Student: The target is carnitinyl-CoA dehydratase from Actinomycetes.

Target sequence: MPFLSSVGDVTELYLGTEGVELDEANPDNRFRLEWIDAVAGLLDRVASEPSKPLVITATGKFFTNGLDVDYVAANASGLPRYLDRVHELYVKLLTLPVPTVAAVNGHAFGAGAMLAVCADVRVMRTERGFWSLPEAALGMPFTRGMSSLIRTRLTDAAATEAMLTSRRYGAADAVAAGIMEEAVEVDGLLDRAREIAAERAPLCGPNLGLIKRGLRQPLIDDLQTTTPPTVL

Starting nanobody, numbered sequentially: QLQLVESGGGLVQAGGSLRLSCTASGRYVIMGWFRQGPGKEREFVARIVSISGSTYYADSVKGRFTISRDNAKNTLYLQMNSLKSEDTAVYYCAATSNWDGRFDDSYDSWGKGTRVTVSS

The predicted pose of the binder on its target:
């Protein structure tokens, strides 16, 4: 399960399980309902005492593989409500009253790619892993909120290529496209993310949250639009 | 790793039909069929996406082959109609739990294969 760790002047959110290199129950950090609740609760804890910037990361092969395939396969009629829960998680991250940095340690696919895009800054490991929006290639649409997220957070050219072709971006390609701010070798990835976060630490507090909400209000409105029963 | 077991291969005359099955031990984002003919590299045949039900076919099999699944049995099927001698191959079931499973290098589970021979 996800957990917080404090390292000096930075709070770190880990998307995987503490003390376990591979979690047999959720090895790719999928958006299980209990995982969504856990991440949301940890973000609420950060927001309640917004004194340190946040780094979001994981360990191993995945940042997050996105939606829970077992839940989706078993709960077709519940899918709109499930996606609304995912959108709520994005809104929490987008409006967090501290600077946020995603240290993308591995694969970030679909809803996982979009979670990374919610952070203020993104750095990605160079050695392996892709950022990708596979929806078009899989015959799946984007929700209104997800489309708005990608259009808002990326350039039009990057959003168009990523959404319409499902291109996979390694770290160098992601930086060249403006999807990621930096590409960093794994040994330095977390330290670089901490450095960026620490430089912004003086901005922590409720006023930053108010600024983020104003900056992102049209996106927040789209994410808070109830997903129609026929989106998929 | 997911375990995949193919069945349904055999000898059939050109113009005939076969149905391949693949039983799996877990859930996937994508399941698919690949084949390797004599002296050839392994090639894509068909895939199906679990959530959308979307299907994709190699040009060489479009209109003749149909991929489908039975979610209750966790079983993938390949219905092969109007078989040709060039369809002779070992057919492999493949699957991935990754949401980005549209390339050969993205499939993380493979069956041992089932042989299909199409006689003239």
């Amino acid at each position: 399960m996800p957990f917080l760790s404090s390292v000096g002047d930075v709070t770190e959110l880990y998307l995987g399980t503490e003390g376990v290199e591979l979690d047999e129950a959720n090895p790719d950090n999928r958006f299980r309902l209990e995982w969504i609740d856990a991440v949301a609760g940890l973000l609420d804890r950060v927001a309640s005492e917004p004194s340190k910037p946040l780094v979001i990361t994981a360990t191993g092969k995945f940042f997050t593989n996105g939606l829970d395939v077992d839940y989706v396969a078993a709960n077709a009629s519940g899918l709109p409500r499930y996606l609304d829960r995912v959108h709520e998680l994005y809104v929490k991250l987008l409006t967090l009253p501290v600077p946020t940095v995603a240290a993308v340690n591995g694969h970030a696919f679909g809803a996982g790619a979009m979670l990374a895009v919610c952070a203020d800054v993104r750095v990605m490991r160079t050695e392996r892993g892709f950022w990708s929006l596979p929806e078009a290639a899989l015959g799946m649409p984007f929700t209104r909120g997800m489309s708005s997220l990608i259009r808002t957070r990326l350039t039009d050219a990057a959003a168009t290529e990523a959404m319409l072709t499902s291109r996979r971006y390694g770290a160098a390609d992601a930086v060249a496209a403006g999807i990621m701010e930096e590409a960093v070798e794994v040994d330095g990835l977390l330290d670089r993310a901490r450095e960026i976060a620490a430089e912004r630490a003086p901005l922590c507090g409720p006023n930053l949250g108010l600024i983020k909400r104003g900056l992102r209000q049209p996106l927040i409105d789209d994410l808070q639009t109830t997903t129609p029963p026929t989106v998929l | 790793q997911l375990q995949l077991v193919e069945s349904g291969g055999g000898l059939v005359q050109a113009g005939g039909s076969l149905r391949l099955s693949c039983t799996a031990s877990g859930r996937y984002v994508i399941m698919g069929w690949f084949r390797q003919g004599p002296g050839k590299e392994r090639e894509f045949v068909a895939r199906i996406v679990s959530i959308s039900g979307s299907t994709y076919y190699a040009d060489s099999v479009k209109g003749r082959f149909t991929i489908s699944r039975d979610n209750a049995k966790n079983t993938l099927y390949l219905q092969m109609n109007s078989l040709k001698s060039e369809d002779t191959a070992v057919y492999y079931c493949a699957a991935t739990s990754n949401w980005d499973g549209r390339f050969d290098d993205s499939y993380d589970s493979w069956g041992k294969g089932t042989r299909v021979t199409v006689s003239s």

Tutor: Every structure and outcome here is a computed prediction, untested by experiment.

Student: The first round gives the binder asparagine in place of Val29, tyrosine in place of Asn98 and valine in place of Asp100. What happens?

Tutor: Val29 rests on target Val69 and Asn98 on target Phe62. Asp100 touches target Phe109 and Pro134 and forms a salt bridge with target Arg168. Predicted affinity falls sharply, and no reliable bound structure emerges. Losing the salt bridge may matter, but the mutations cannot be separated. The start remains the baseline.

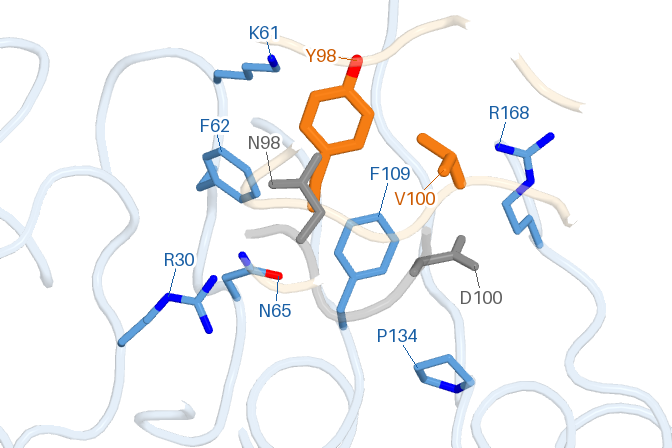
Tyrosine in place of Asn98 and valine in place of Asp100 near target Phe62 and Arg168, with old side chains gray, new ones orange and target residues blue. In every panel, a dashed line is a polar contact in that particular model; the discussion ignores those that don't recur across predictions.

Student: What about isoleucine in place of both Ser54 and Asn98, with aspartate in place of Ser106?

Tutor: Ser54 grazes target Leu138 and Gly139, Asn98 meets target Phe62, and Ser106 just reaches target Arg168. The combination is predicted to be beneficial and becomes the baseline. Ile54 lies against target Gly139, Ile98 contacts target Phe62 and Asn65, and Asp106 forms a salt bridge with Arg168. Both nonpolar packing and charge pairing could contribute.

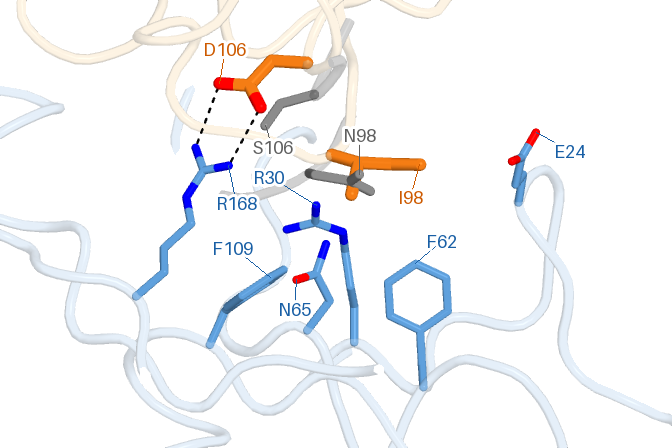
Isoleucine in place of Asn98 and aspartate in place of Ser106, with target Phe62, Asn65 and Arg168.

Student: And leucine in place of Ile98?

Tutor: Ile98 sits against target Phe62 and Asn65. Predicted binding is essentially unchanged, so isoleucine stays. Leucine keeps Phe62 and trades Asn65 for target Phe109, apparently an even exchange between similar hydrophobic side chains.

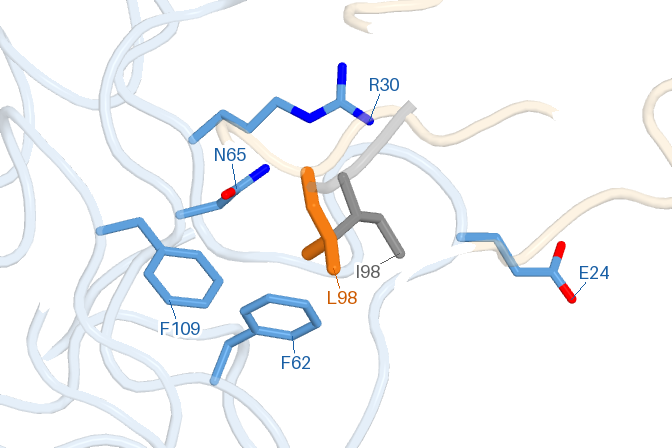
Leucine in place of Ile98, with target Phe62, Asn65 and Phe109.

Student: How do arginine in place of Ser97 and glutamate in place of Arg102 fare?

Tutor: Ser97 brushes target Arg30 and Val69. Arg102 contacts target Ala137 and Ser166 and hydrogen-bonds to the latter's backbone, despite the positive target Arg168 nearby. The calculation disfavors the pair, and the baseline holds. Arg97 makes a backbone hydrogen bond to target Asn65 but approaches the like-charged Arg30. Glu102 has no lasting contact, and binder Val29 leaves Val69. Losing Arg102's contacts may outweigh any relief from repulsion.

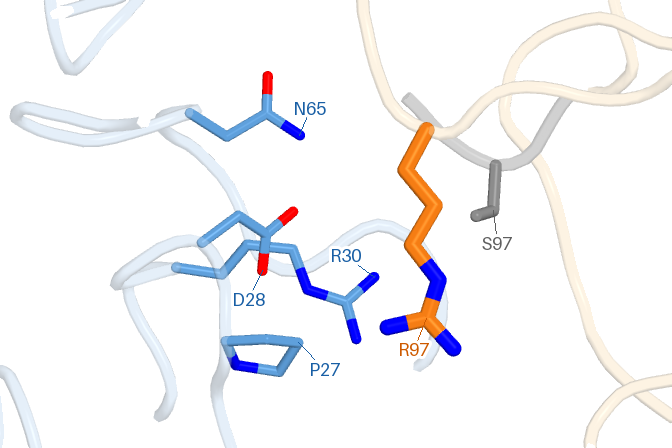
Arginine in place of Ser97, with target Arg30 and Asn65.

Student: Suppose glutamate in place of Arg102 comes with glycine in place of Ile98?

Tutor: Arg102 lies on target Ala137 and Ser166, and Ile98 on target Phe62 and Asn65. Predicted binding is greatly reduced, and both mutations are dropped. There is no dependable pose to inspect, though glycine may compound the loss of arginine by removing packing and loosening the loop.

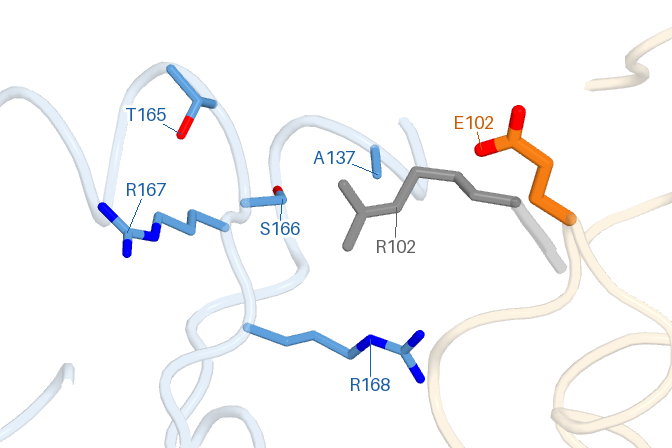
Glutamate in place of Arg102, with target Ala137, Ser166 and Arg168.

Student: What of phenylalanine in place of Tyr56, valine in place of Ile98 and proline in place of Asp100?

Tutor: Tyr56 hydrogen-bonds to the backbone of target Ala137, Ile98 touches target Phe62 and Asn65, and Asp100 pairs with target Arg168. This round is predicted to be strongly deleterious and is set aside. The binder cannot be placed with confidence. The missing hydroxyl, the missing charge and proline's backbone constraint are all plausible causes.

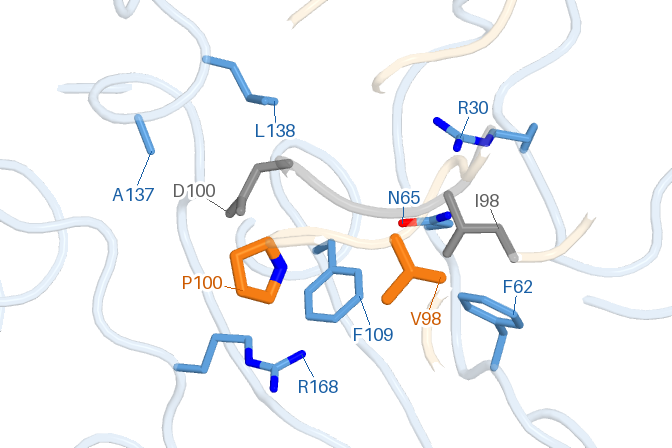
Valine in place of Ile98 and proline in place of Asp100, with target Phe62, Phe109 and Arg168.

Student: And serine in place of Arg27, tryptophan in place of Val29 and histidine in place of Arg102?

Tutor: Arg27 leans on target Asp70, Val29 on target Val69, and Arg102 on target Ala137 and Ser166. Predicted affinity falls, so the baseline stands. Ser27 hydrogen-bonds to Asp70 and Trp29 additionally reaches target Leu138 and Met140, while His102 only skims target Arg168. The binder shifts: its Trp99 gains contacts, but its Tyr56 loses the bond to Ala137 and its Phe103 leaves Arg168. The new contacts seem not to repay those lost.

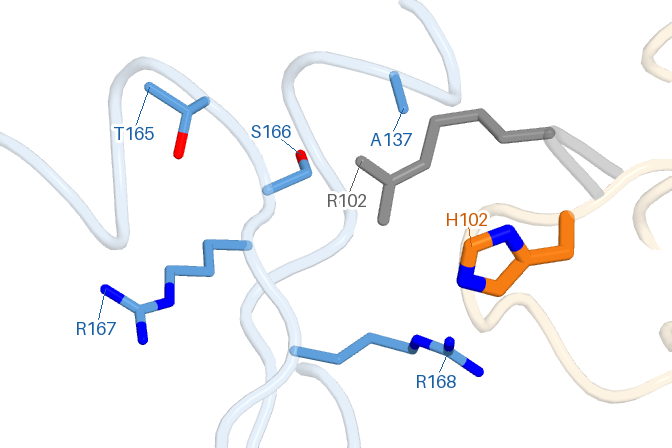
Histidine in place of Arg102, with target Ala137, Ser166 and Arg168.

Student: What follows from glycine in place of Ser97, threonine in place of Arg102 and glutamine in place of Asp106?

Tutor: Ser97 lightly touches target Arg30 and Val69, Arg102 bonds to the backbone of target Ser166, and Asp106 pairs with target Arg168. The set is heavily disfavored by the calculation and is discarded. No trustworthy complex results, perhaps because two neighboring polar anchors go at once.

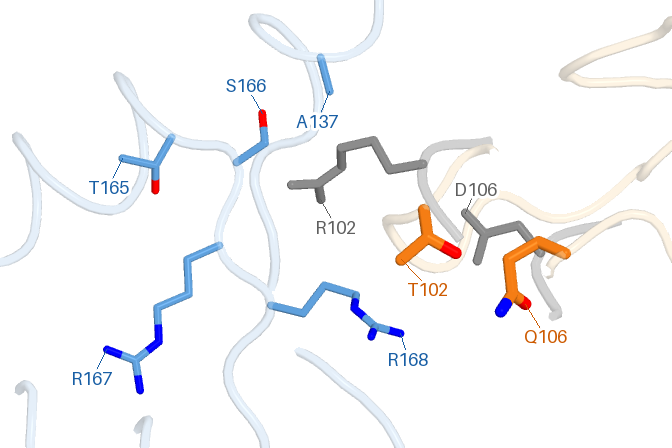
Threonine in place of Arg102 and glutamine in place of Asp106, with target Ser166 and Arg168.

Student: How about threonine in place of Ser52?

Tutor: Ser52 hydrogen-bonds to the backbone of target Leu138 and rests against target Gly139. Predicted binding is improved, and Thr52 joins the baseline. It makes the same contacts, so they do not explain the gain. Its branched side chain might hold the hydroxyl more steadily.

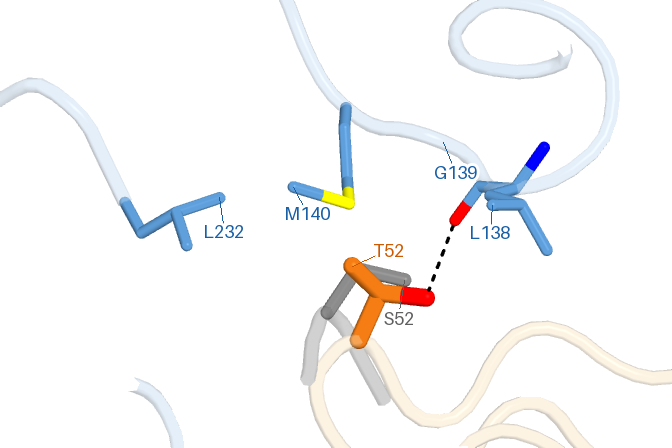
Threonine in place of Ser52, with target Leu138 and Gly139.

Student: What about glutamate in place of Arg27, alanine in place of Tyr28 and tyrosine in place of Val49?

Tutor: Arg27 contacts target Asp70, Tyr28 grazes target Val69, and Val49 meets target Leu138. Predicted affinity falls steeply, and none is kept. Glu27 and Ala28 retain those neighbors and Tyr49 adds target Ala137, but binder Tyr56 loses its bond to that residue. Crowding by Tyr49 or repulsion between Glu27 and Asp70 could be responsible, as could removing Tyr28's ring.

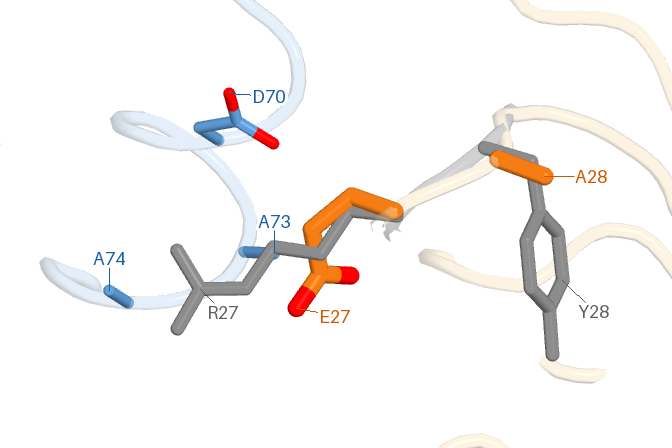
Glutamate in place of Arg27 and alanine in place of Tyr28, with target Asp70 and Ala73.

Student: And leucine in place of Val29, asparagine in place of Ile30 and glutamate in place of Asp106?

Tutor: Val29 and Ile30 both touch target Leu138, Val29 also meets target Val69, and Asp106 pairs with target Arg168. Predicted binding is much reduced, leaving the baseline as it is. Glu106 preserves the salt bridge, but Leu29 and Asn30 make no stable contact, and binder Arg27, Ser97 and Trp99 each lose an interaction. Disrupted hydrophobic packing looks the likelier cause.

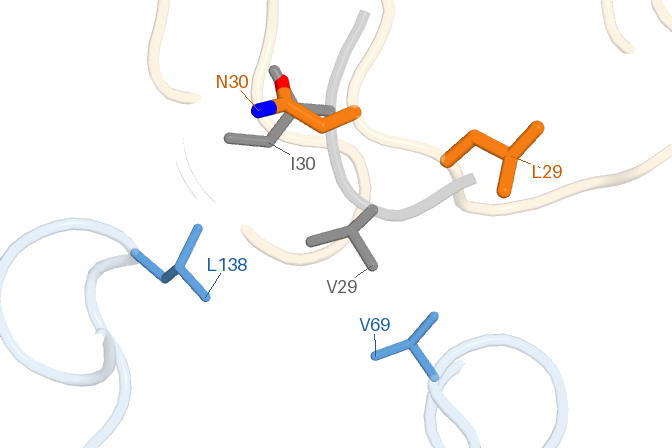
Leucine in place of Val29 and asparagine in place of Ile30, with target Val69 and Leu138.

Student: What does leucine in place of Tyr28 do?

Tutor: Tyr28 makes only glancing contact with target Val69. The mutation is predicted to be deleterious, so tyrosine stays. Leu28 also hardly touches the target, while binder Arg27 ends up near the positive target Arg30. The aromatic ring may help position its loop.

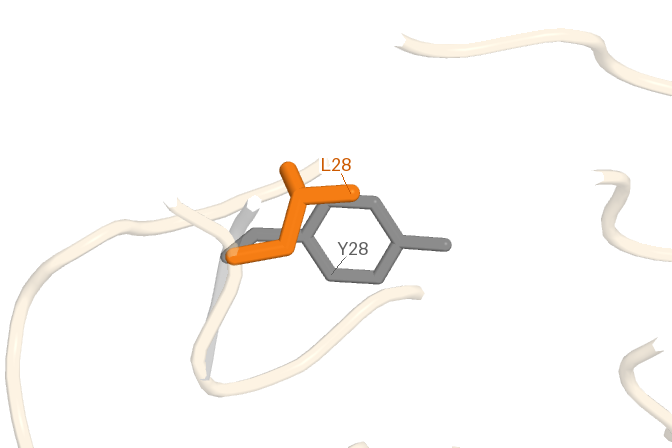
Leucine in place of Tyr28, with no target residue near enough to show.

Student: How do arginine in place of Ser97 and serine in place of Ile98 fare?

Tutor: In the current baseline, Ser97 hydrogen-bonds to target Arg30 and Asn65, and Ile98 lies against target Phe62 and Phe109. Predicted affinity rises, and both mutations are carried forward. Arg97 forms a salt bridge with target Asp70 and a backbone hydrogen bond to Arg30, despite their like charges. Ser98 hydrogen-bonds to Asn65. Binder Trp99 gains target Val72 and binder Asp100 gains target Phe109 and Ser132, though binder Arg102 leaves target Ala137. Arg97 also appears in the disfavored pair with Glu102, so its companion seems to matter. A small residue at 98 may let the loop settle differently.

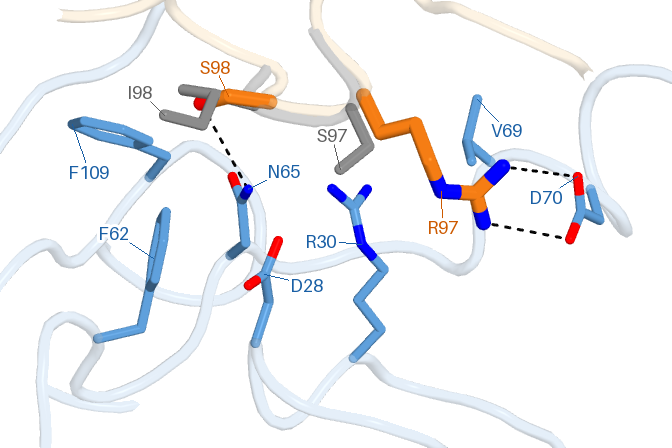
Arginine in place of Ser97 and serine in place of Ile98, with target Arg30, Asn65 and Asp70.

Student: And histidine in place of Arg27?

Tutor: Arg27 now rests on target Ala73. The mutation is predicted to be neutral, and arginine is retained. Histidine makes the same contact, suggesting that it needs no full positive charge.

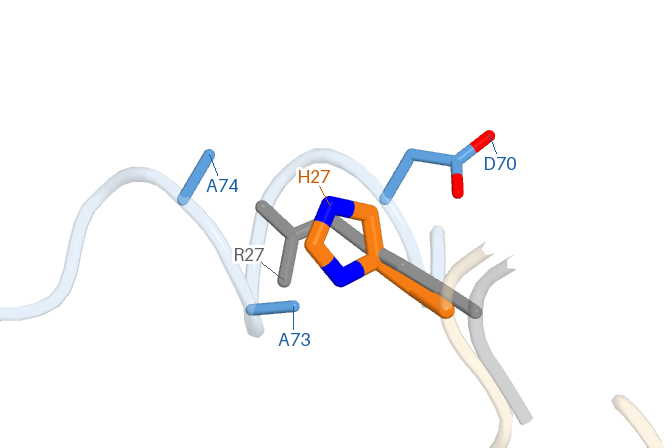
Histidine in place of Arg27, with target Asp70, Ala73 and Ala74.

Student: Which variant ranks highest overall?

Tutor: The baseline carrying Thr52, Ile54, Arg97, Ser98 and Asp106. Its predicted binding is far better than the start's, and its interface is modelled with confidence.

Its sequence: QLQLVESGGGLVQAGGSLRLSCTASGRYVIMGWFRQGPGKEREFVARIVSITGITYYADSVKGRFTISRDNAKNTLYLQMNSLKSEDTAVYYCAATRSWDGRFDDDYDSWGKGTRVTVSS

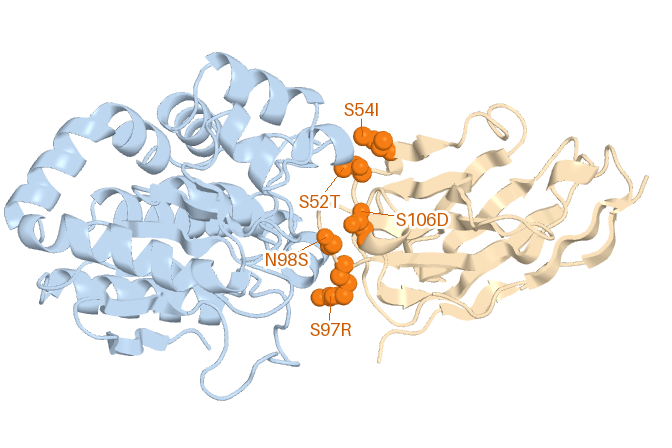
The whole final complex, with the target pale blue, the binder pale orange and side chains that differ from the start as orange spheres.

Student: So what does this target want from a binder?

Tutor: The predictions favor acidic side chains at binder positions 100 and 106 around target Arg168, with binder Phe103 against it and binder Arg102 reaching the backbone of target Ser166. Binder Trp99, never varied, lies among target Leu67, Val69, Val72, Leu138 and Met140. Compact hydrophobic residues at binder 29, 30 and 49 suit target Val69 and Leu138, while the hydroxyls of binder Thr52 and Tyr56 suit the nearby backbone. Arginine at 97 is favored together with serine at 98, engaging target Asp70 and Asn65, and tyrosine is preferred at 28.

The calculation disfavors variants that replace binder Asp100 or Arg102, enlarge 29 or 49, make 30 polar or put an acid at 27. Those warnings all come from combined mutations, so each is tentative on its own.